Side-chain substitutions in a minibinder against a RelE family toxin

The target was a type II toxin-antitoxin system RelE family toxin from Dolichospermum.

Target sequence: MNEGKQYKLKIKKSARKELLKLQPKFFKQVMSKIITLLDNPQPQDYKSLKGCPDLYRVDQGEFRIIYTIQEEEIEIFRVGKRNDDEVYENL

Starting binder sequence: SVEELLEKLTELVIKNPESISSENEELIKLVKELKKEGLDPNEFFFKIMDKVEEYYEAKGMEEKYDEVMKRLIRALMEAYEKVAEEEEEEEESQ

In silico complex, binder last:
């Protein structure tokens, strides 16, 4: 039960590099989705990644966000296009 | 001039960590100036986050940075959108 728990946000360097490449419109959309995870870490569109315990994914438009959920922390591991296998590399 | 704008924005955040928002007129002004300098939001966003993190880390107050980060992200993204909307409206009305 999440009773107003505040999650910290960490952005892994690999995810930061991908976010830096986005056009401003997509950057805003992806970051807005990331902020919603701090309020609701398991939205209806989230899914667990097979073979990678504690990694989850959500989508924003053409982009996929891979992240972890800890007691007090959401860490963004990767951001990439949904149909690009690179988003799963080096996890 | 970009670096000066980034320093002013950083100082604004550090001085007012509990009240920083997209309603802050100085924040809007600084974001507008950064956008006019051609700096994309993804770039200036991380530059500001790094400067604020360095400030709190140097003071041993990393937990304060964690508390401020969520508010800062929302304020910057909302401020940028307001500036972009104002520019489109001005172009259409001229």
């Amino acid at each position: 039960m999440n009773e107003g728990k505040q999650y910290k946000l960490k952005i892994k360097k690999s995810a930061r590099k991908e976010l830096l490449k986005l056009q401003p419109k997509f950057f805003k959309q992806v970051m807005s989705k990331i902020i919603t995870l701090l309020d609701n870490p398991q939205p209806q569109d989230y899914k667990s990644l097979k073979g990678c315990p504690d990694l989850y994914r959500v989508d924003q438009g053409e982009f996929r966000i891979i992240y972890t959920i800890q007691e007090e922390e959401i860490e963004i591991f990767r951001v990439g296009k949904r149909n690009d296998d690179e988003v799963y590399e080096n996890l | 001039s970009v670096e000066e704008l980034l320093e002013k924005l950083t100082e604004l955040v550090i001085k007012n960590p509990e009240s920083i928002s997209s309603e802050n007129e100085e924040l809007i002004k600084l974001v507008k100036e950064l956008k006019k300098e051609g700096l994309d939001p993804n770039e200036f966003f991380f530059k500001i986050m790094d400067k604020v993190e360095e400030y709190y880390e140097a003071k041993g107050m990393e937990e304060k940075y964690d508390e401020v980060m969520k508010r800062l992200i929302r304020a910057l993204m909302e401020a940028y959108e307001k500036v972009a909307e104002e520019e489109e409206e001005e172009e259409e009305s001229q």

Nothing here was measured; all structures and outcomes are computed predictions.

In trial 1, the M77V variant's predicted binding underperformed the parent sequence, meaning the best design so far. M77, in the binder's helix 4, had rested against target F27 and K28. The variant could not be placed reliably, but the shorter valine probably lacked methionine's reach.

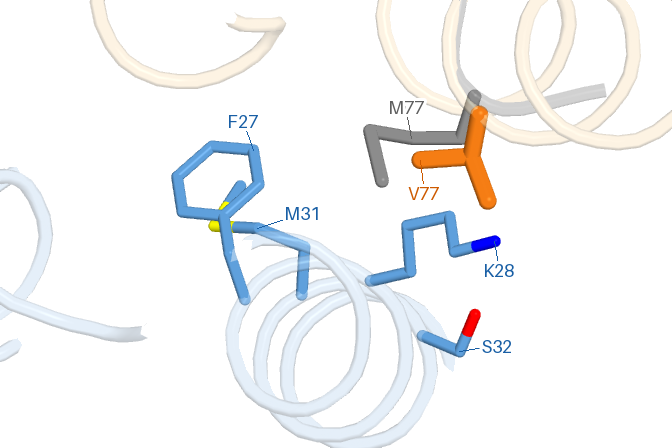
M77V beside target F27, K28, M31 and S32, with the old side chain gray, the new one orange and target residues blue. Dashes in these pictures mark polar contacts in a single prediction; the text follows the consensus of the predictions, so the two can differ.

In trial 2, carrying I73V, the binder was expected to attach far less firmly. I73, also in helix 4, had nestled against target M31 and I35, and no dependable binding mode emerged with valine. Removing a single carbon was costly, suggesting a close hydrophobic fit.

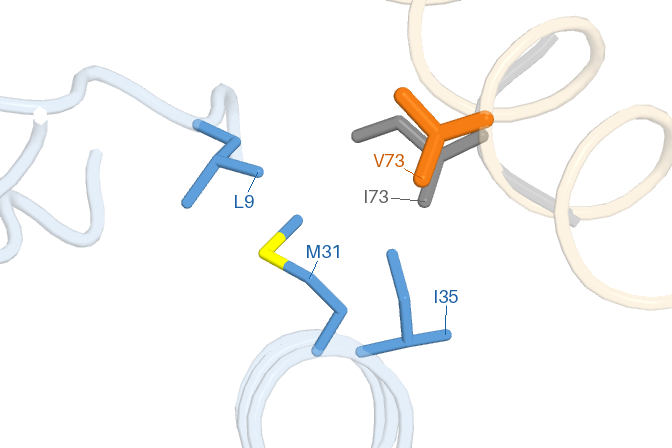
I73V laid onto the earlier design's pose, with target L9, M31 and I35.

In trial 3, the sequence containing K70H, R74A and E81Q was predicted to bind much more loosely. Binder K70 and R74 had formed salt bridges with target D39 while touching L38 and I35, respectively, and binder E81 had met target K28. Losing both cations near D39 may have mattered, but the pose was uncertain and the substitutions could not be separated.

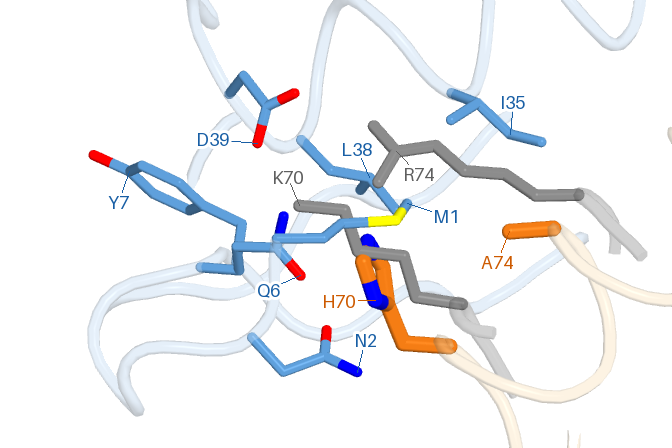
K70H and R74A near target I35, L38 and D39.

In trial 4, where F46S was made, predicted affinity fell steeply. The ring of F46, in the binder's helix 3, had covered target I11, R16, L19, L20 and F27. No reliable complex was obtained, presumably because a small, polar serine could not bury this largely nonpolar patch.

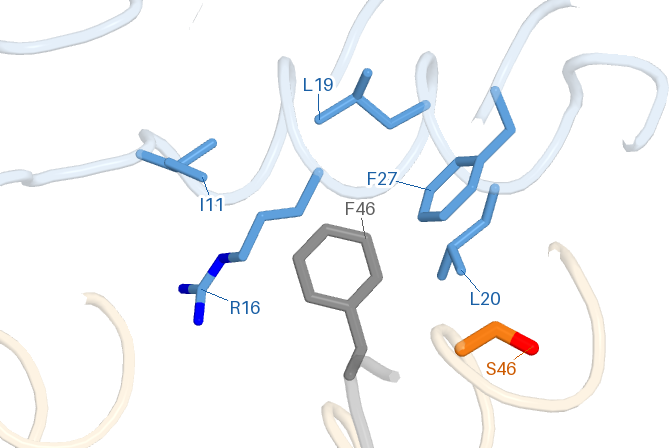
F46S with target I11, R16, L19, L20 and F27.

In trial 5, carrying D40E, N42G and F46S, the binder formed a modelled interaction far weaker than that of the parent sequence, with no trustworthy pose. Binder loop residue D40 had touched target P24, and N42 in helix 3 had hydrogen-bonded to the target backbone at L19, L20 and L22. Glycine has no side chain to make those bonds, but F46S alone could have accounted for the loss.

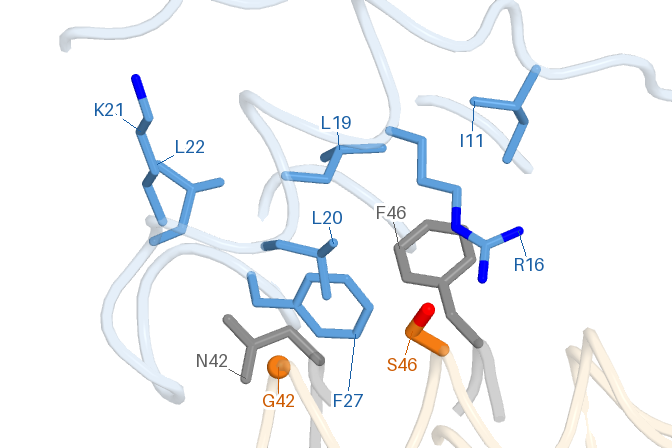
N42G and F46S laid onto the earlier design's pose, with target R16, L19, L20, L22 and F27.

In trial 6, the R74H mutant showed greatly enhanced predicted binding and became the parent sequence. Arginine had lain against target I35 and paired with D39, whereas histidine only grazed K28 and S32. The binder shifted: its F46 reached target M31 and its Y65 reached L38, while its D40, D66 and M69 left target P24, K8 and L9, respectively. The benefit probably came from this repositioning, since histidine itself touched so little.

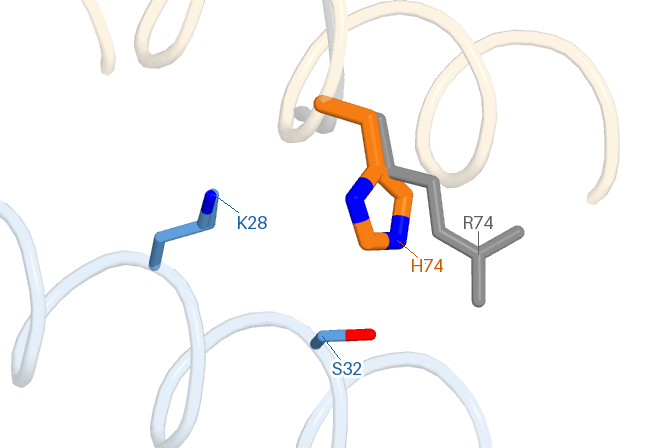
R74H with target K28 and S32, the old binder laid onto the new pose.

In trial 7, the variant with E57Y, E62L and M77Q fell far short of the parent sequence in predicted binding. Binder Y57 kept contact with target K8 without the former salt bridge, and L62 touched target Q6 without the former backbone hydrogen bond. Binder Q77 bonded to the backbone of target P24 but left F27, and N42 lost its bonds to target L19 and L20. As with valine, poorer coverage of F27 from position 77 may have contributed.

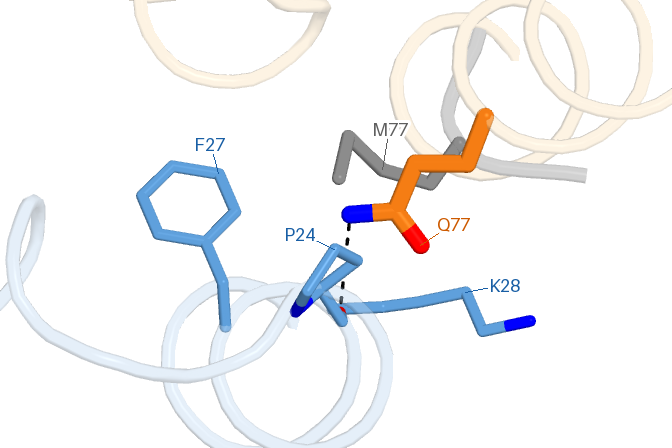
M77Q with target P24, F27 and K28.

In trial 8, carrying D40G, D66N and K70E, the binder was predicted to attach less firmly. Binder position 40 lost only a faint contact with target L20. N66 removed a negative charge near target D39 and hydrogen-bonded to target Q6, but E70 gave up the salt bridge to D39 and lay against I35. Reversing that charge plausibly outweighed any benefit at position 66.

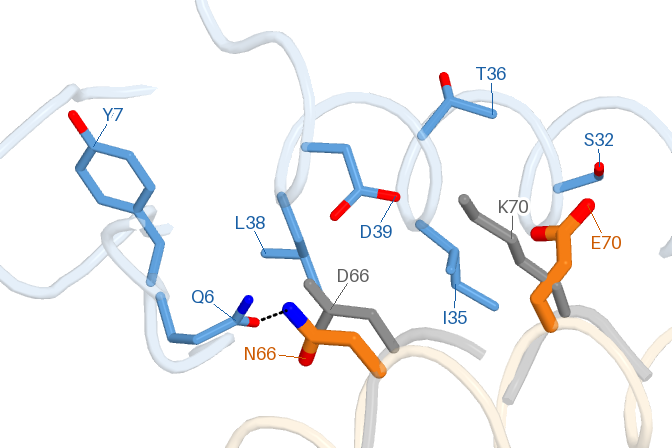
D66N and K70E near target Q6, I35, L38 and D39.

In trial 9, the sequence containing E53Q, E63V and D66T bound more tightly in the prediction and became the parent sequence. Binder E53 had only brushed target L9, whereas Q53 hydrogen-bonded to its backbone, helped by an amide that can donate hydrogen bonds. Binder V63, like the glutamate before it, scarcely met target Q6. T66 bonded to Q6 and sat against target L38 and D39 without aspartate's like charge. Both the new bonds and the reduced repulsion may have helped.

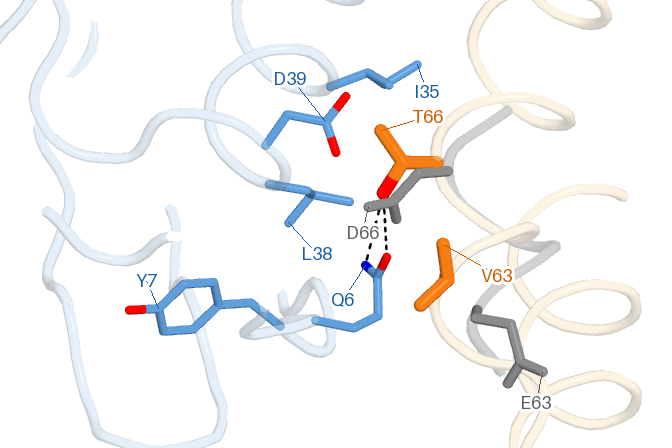
D66T and E63V near target Q6, L38 and D39.

In trial 10, where F45A was made, computed affinity slipped. F45, in the binder's helix 3, had spanned target F27 and M31, but alanine reached only F27. Binder M49 gained contact with M31, while I73 lost it and K70 lost its salt bridge to target D39. The large ring apparently filled space that its neighbours could not make up.

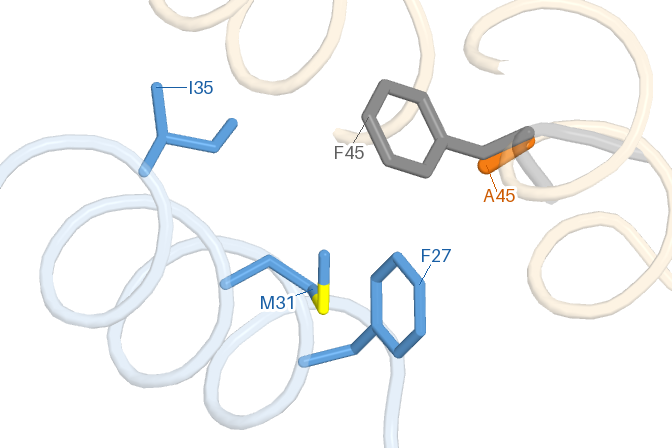
F45A with target F27, M31 and I35.

In trial 11, carrying M69F, the binder formed a predicted interaction that roughly matched that of the parent sequence, which was retained. Both side chains lay against target I35 from helix 4, while binder T66 switched its hydrogen bond from target Q6 to D39. Either large nonpolar residue seemed adequate here.

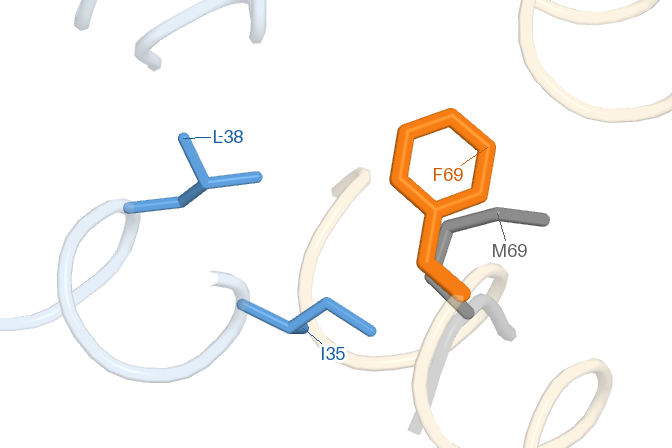
M69F with target I35 and L38.

In trial 12, the mutant combining L39M, F46L and V63R showed enhanced predicted binding and became the parent sequence. Binder loop position 39 made no lasting target contact before or after. L46 kept target L20 and F27 but gave up R16, L19 and M31, while binder M49 gained target I11 and M31, and E43 gained L20. The long R63 reached target N2 and Q6, although binder T66 lost its bond to Q6. A smaller hydrophobic residue at 46 may have let its neighbours close in, but no substitution could be credited individually.

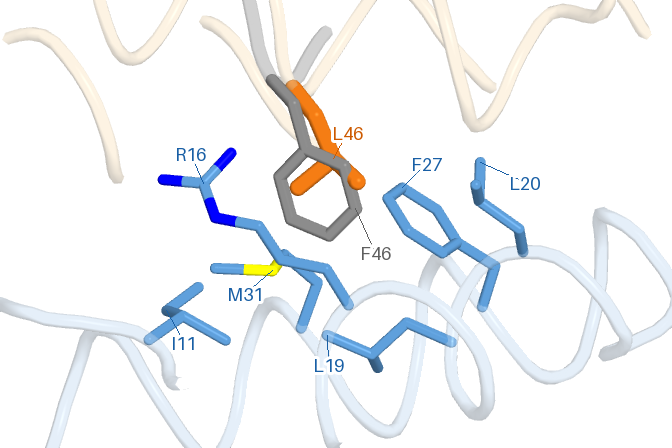
F46L with target I11, R16, L19, L20, F27 and M31.

In trial 13, the variant with D40F, N42M and Q53Y greatly underperformed the parent sequence in predicted binding. Binder F40 found no stable partner. M42 touched target L20, P24 and F27 but could not reproduce asparagine's bonds to the backbone of L19 and L22. Y53 likewise traded the bond to target L9 for contact with K8. Nonpolar contact seemed a poor replacement for these backbone bonds.

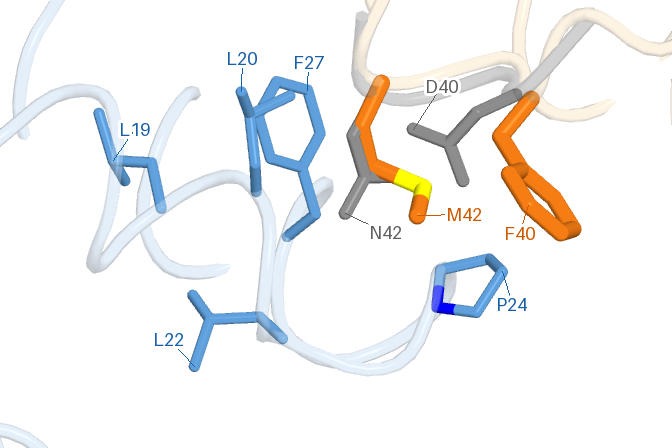
N42M and D40F near target L19, L20, L22, P24 and F27.

In trial 14, carrying F45R, E62K and E81D, the binder was expected to attach much less firmly. Binder R45 kept target F27 but lost M31, bringing a charge to a hydrophobic surface. K62 left target K8, possibly through repulsion, and only skimmed Q6. The shorter D81 lost the salt bridge to target K28. Any of these could have contributed.

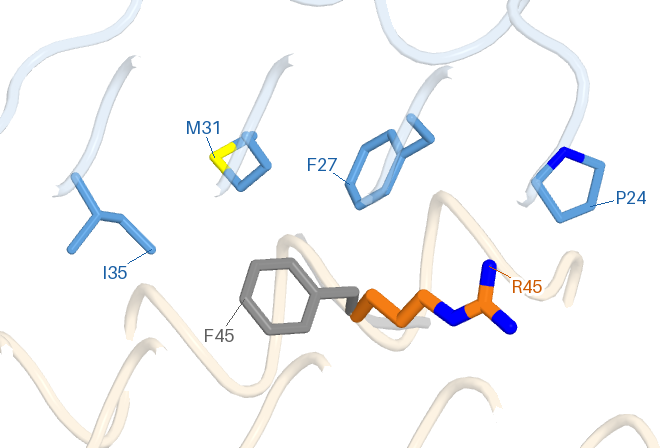
F45R with target P24, F27, M31 and I35.

In trial 15, the sequence containing L46I bound with about the same predicted tightness, and leucine stayed. Both isomers touched target L20 and F27. Together with the serine result, this suggested that hydrophobic bulk mattered more at binder position 46 than exact shape.

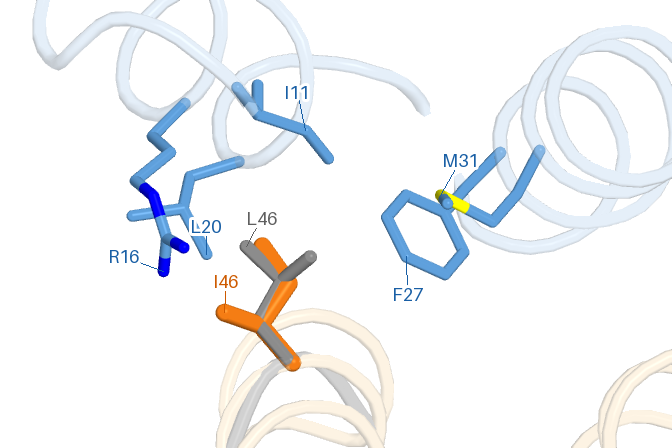
L46I with target I11, R16, L20, F27 and M31.

In trial 16, where P41D, F45L and E57D were made, modelled affinity dropped sharply. Binder D41 lost proline's contact with target P24, L45 kept F27 but not M31, and binder N42 lost its bond to target L19. Binder D57 gained a salt bridge with target K8, which evidently did not compensate. Like alanine and arginine, leucine at 45 failed to span the patch.

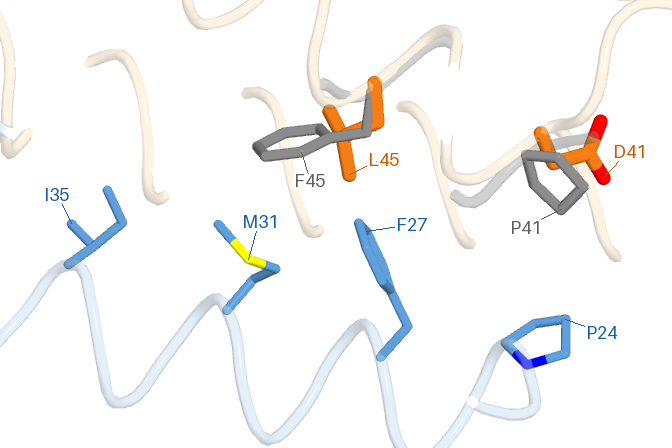
F45L and P41D near target P24, F27, M31 and I35.

In trial 17, carrying M49S, D50F and Q53I in helix 3, the binder formed a far weaker predicted interaction than the parent sequence. S49 lost methionine's contacts with target I11 and M31. F50 reached I11 but sacrificed the salt bridge to target R16, and I53 could not hydrogen-bond to the L9 backbone. Swapping polar and nonpolar character probably mismatched these sites, although their separate costs remained unknown.

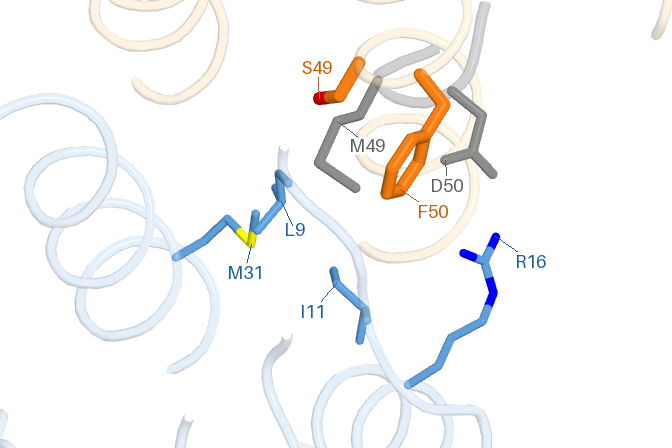
D50F and M49S near target L9, I11, R16 and M31.

The best design came from trial 12 and differed from the start by L39M, F46L, E53Q, E63R, D66T and R74H. It was predicted to bind far better than the starting binder, with a confidently modelled interface.

Final binder sequence: SVEELLEKLTELVIKNPESISSENEELIKLVKELKKEGMDPNEFFLKIMDKVQEYYEAKGMERKYTEVMKRLIHALMEAYEKVAEEEEEEEESQ

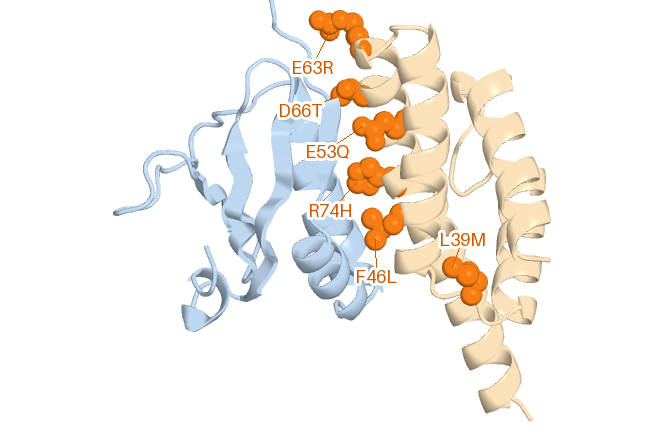
The final complex, target pale blue and binder pale orange, with side chains that differ from the start as orange spheres.

The predictions favored a hydrophobic core on binder helices 3 and 4, covering target L20, F27, M31 and I35. Single substitutions supported phenylalanine at 45, leucine or isoleucine at 46, isoleucine at 73 and methionine at 77, with methionine or phenylalanine at 69. Histidine at 74 was strongly favored over arginine, and it hydrogen-bonded to target S32 in the final model.

The remaining preferences rested on combined substitutions and were less certain. They included binder P41 against target P24, M49 against I11 and M31, and the amides N42 and Q53 bonding to the target backbone. Around the core, the models favored complementary charges, with binder D50 facing target R16, K70 facing D39, and E78 and E81 facing K28. They also favored a neutral residue at 66, near target D39. The changes to avoid, by these predictions, were shrinking the side chains at 45, 73 or 77, placing polar or charged groups in the core, and replacing backbone-bonding amides with hydrophobic residues.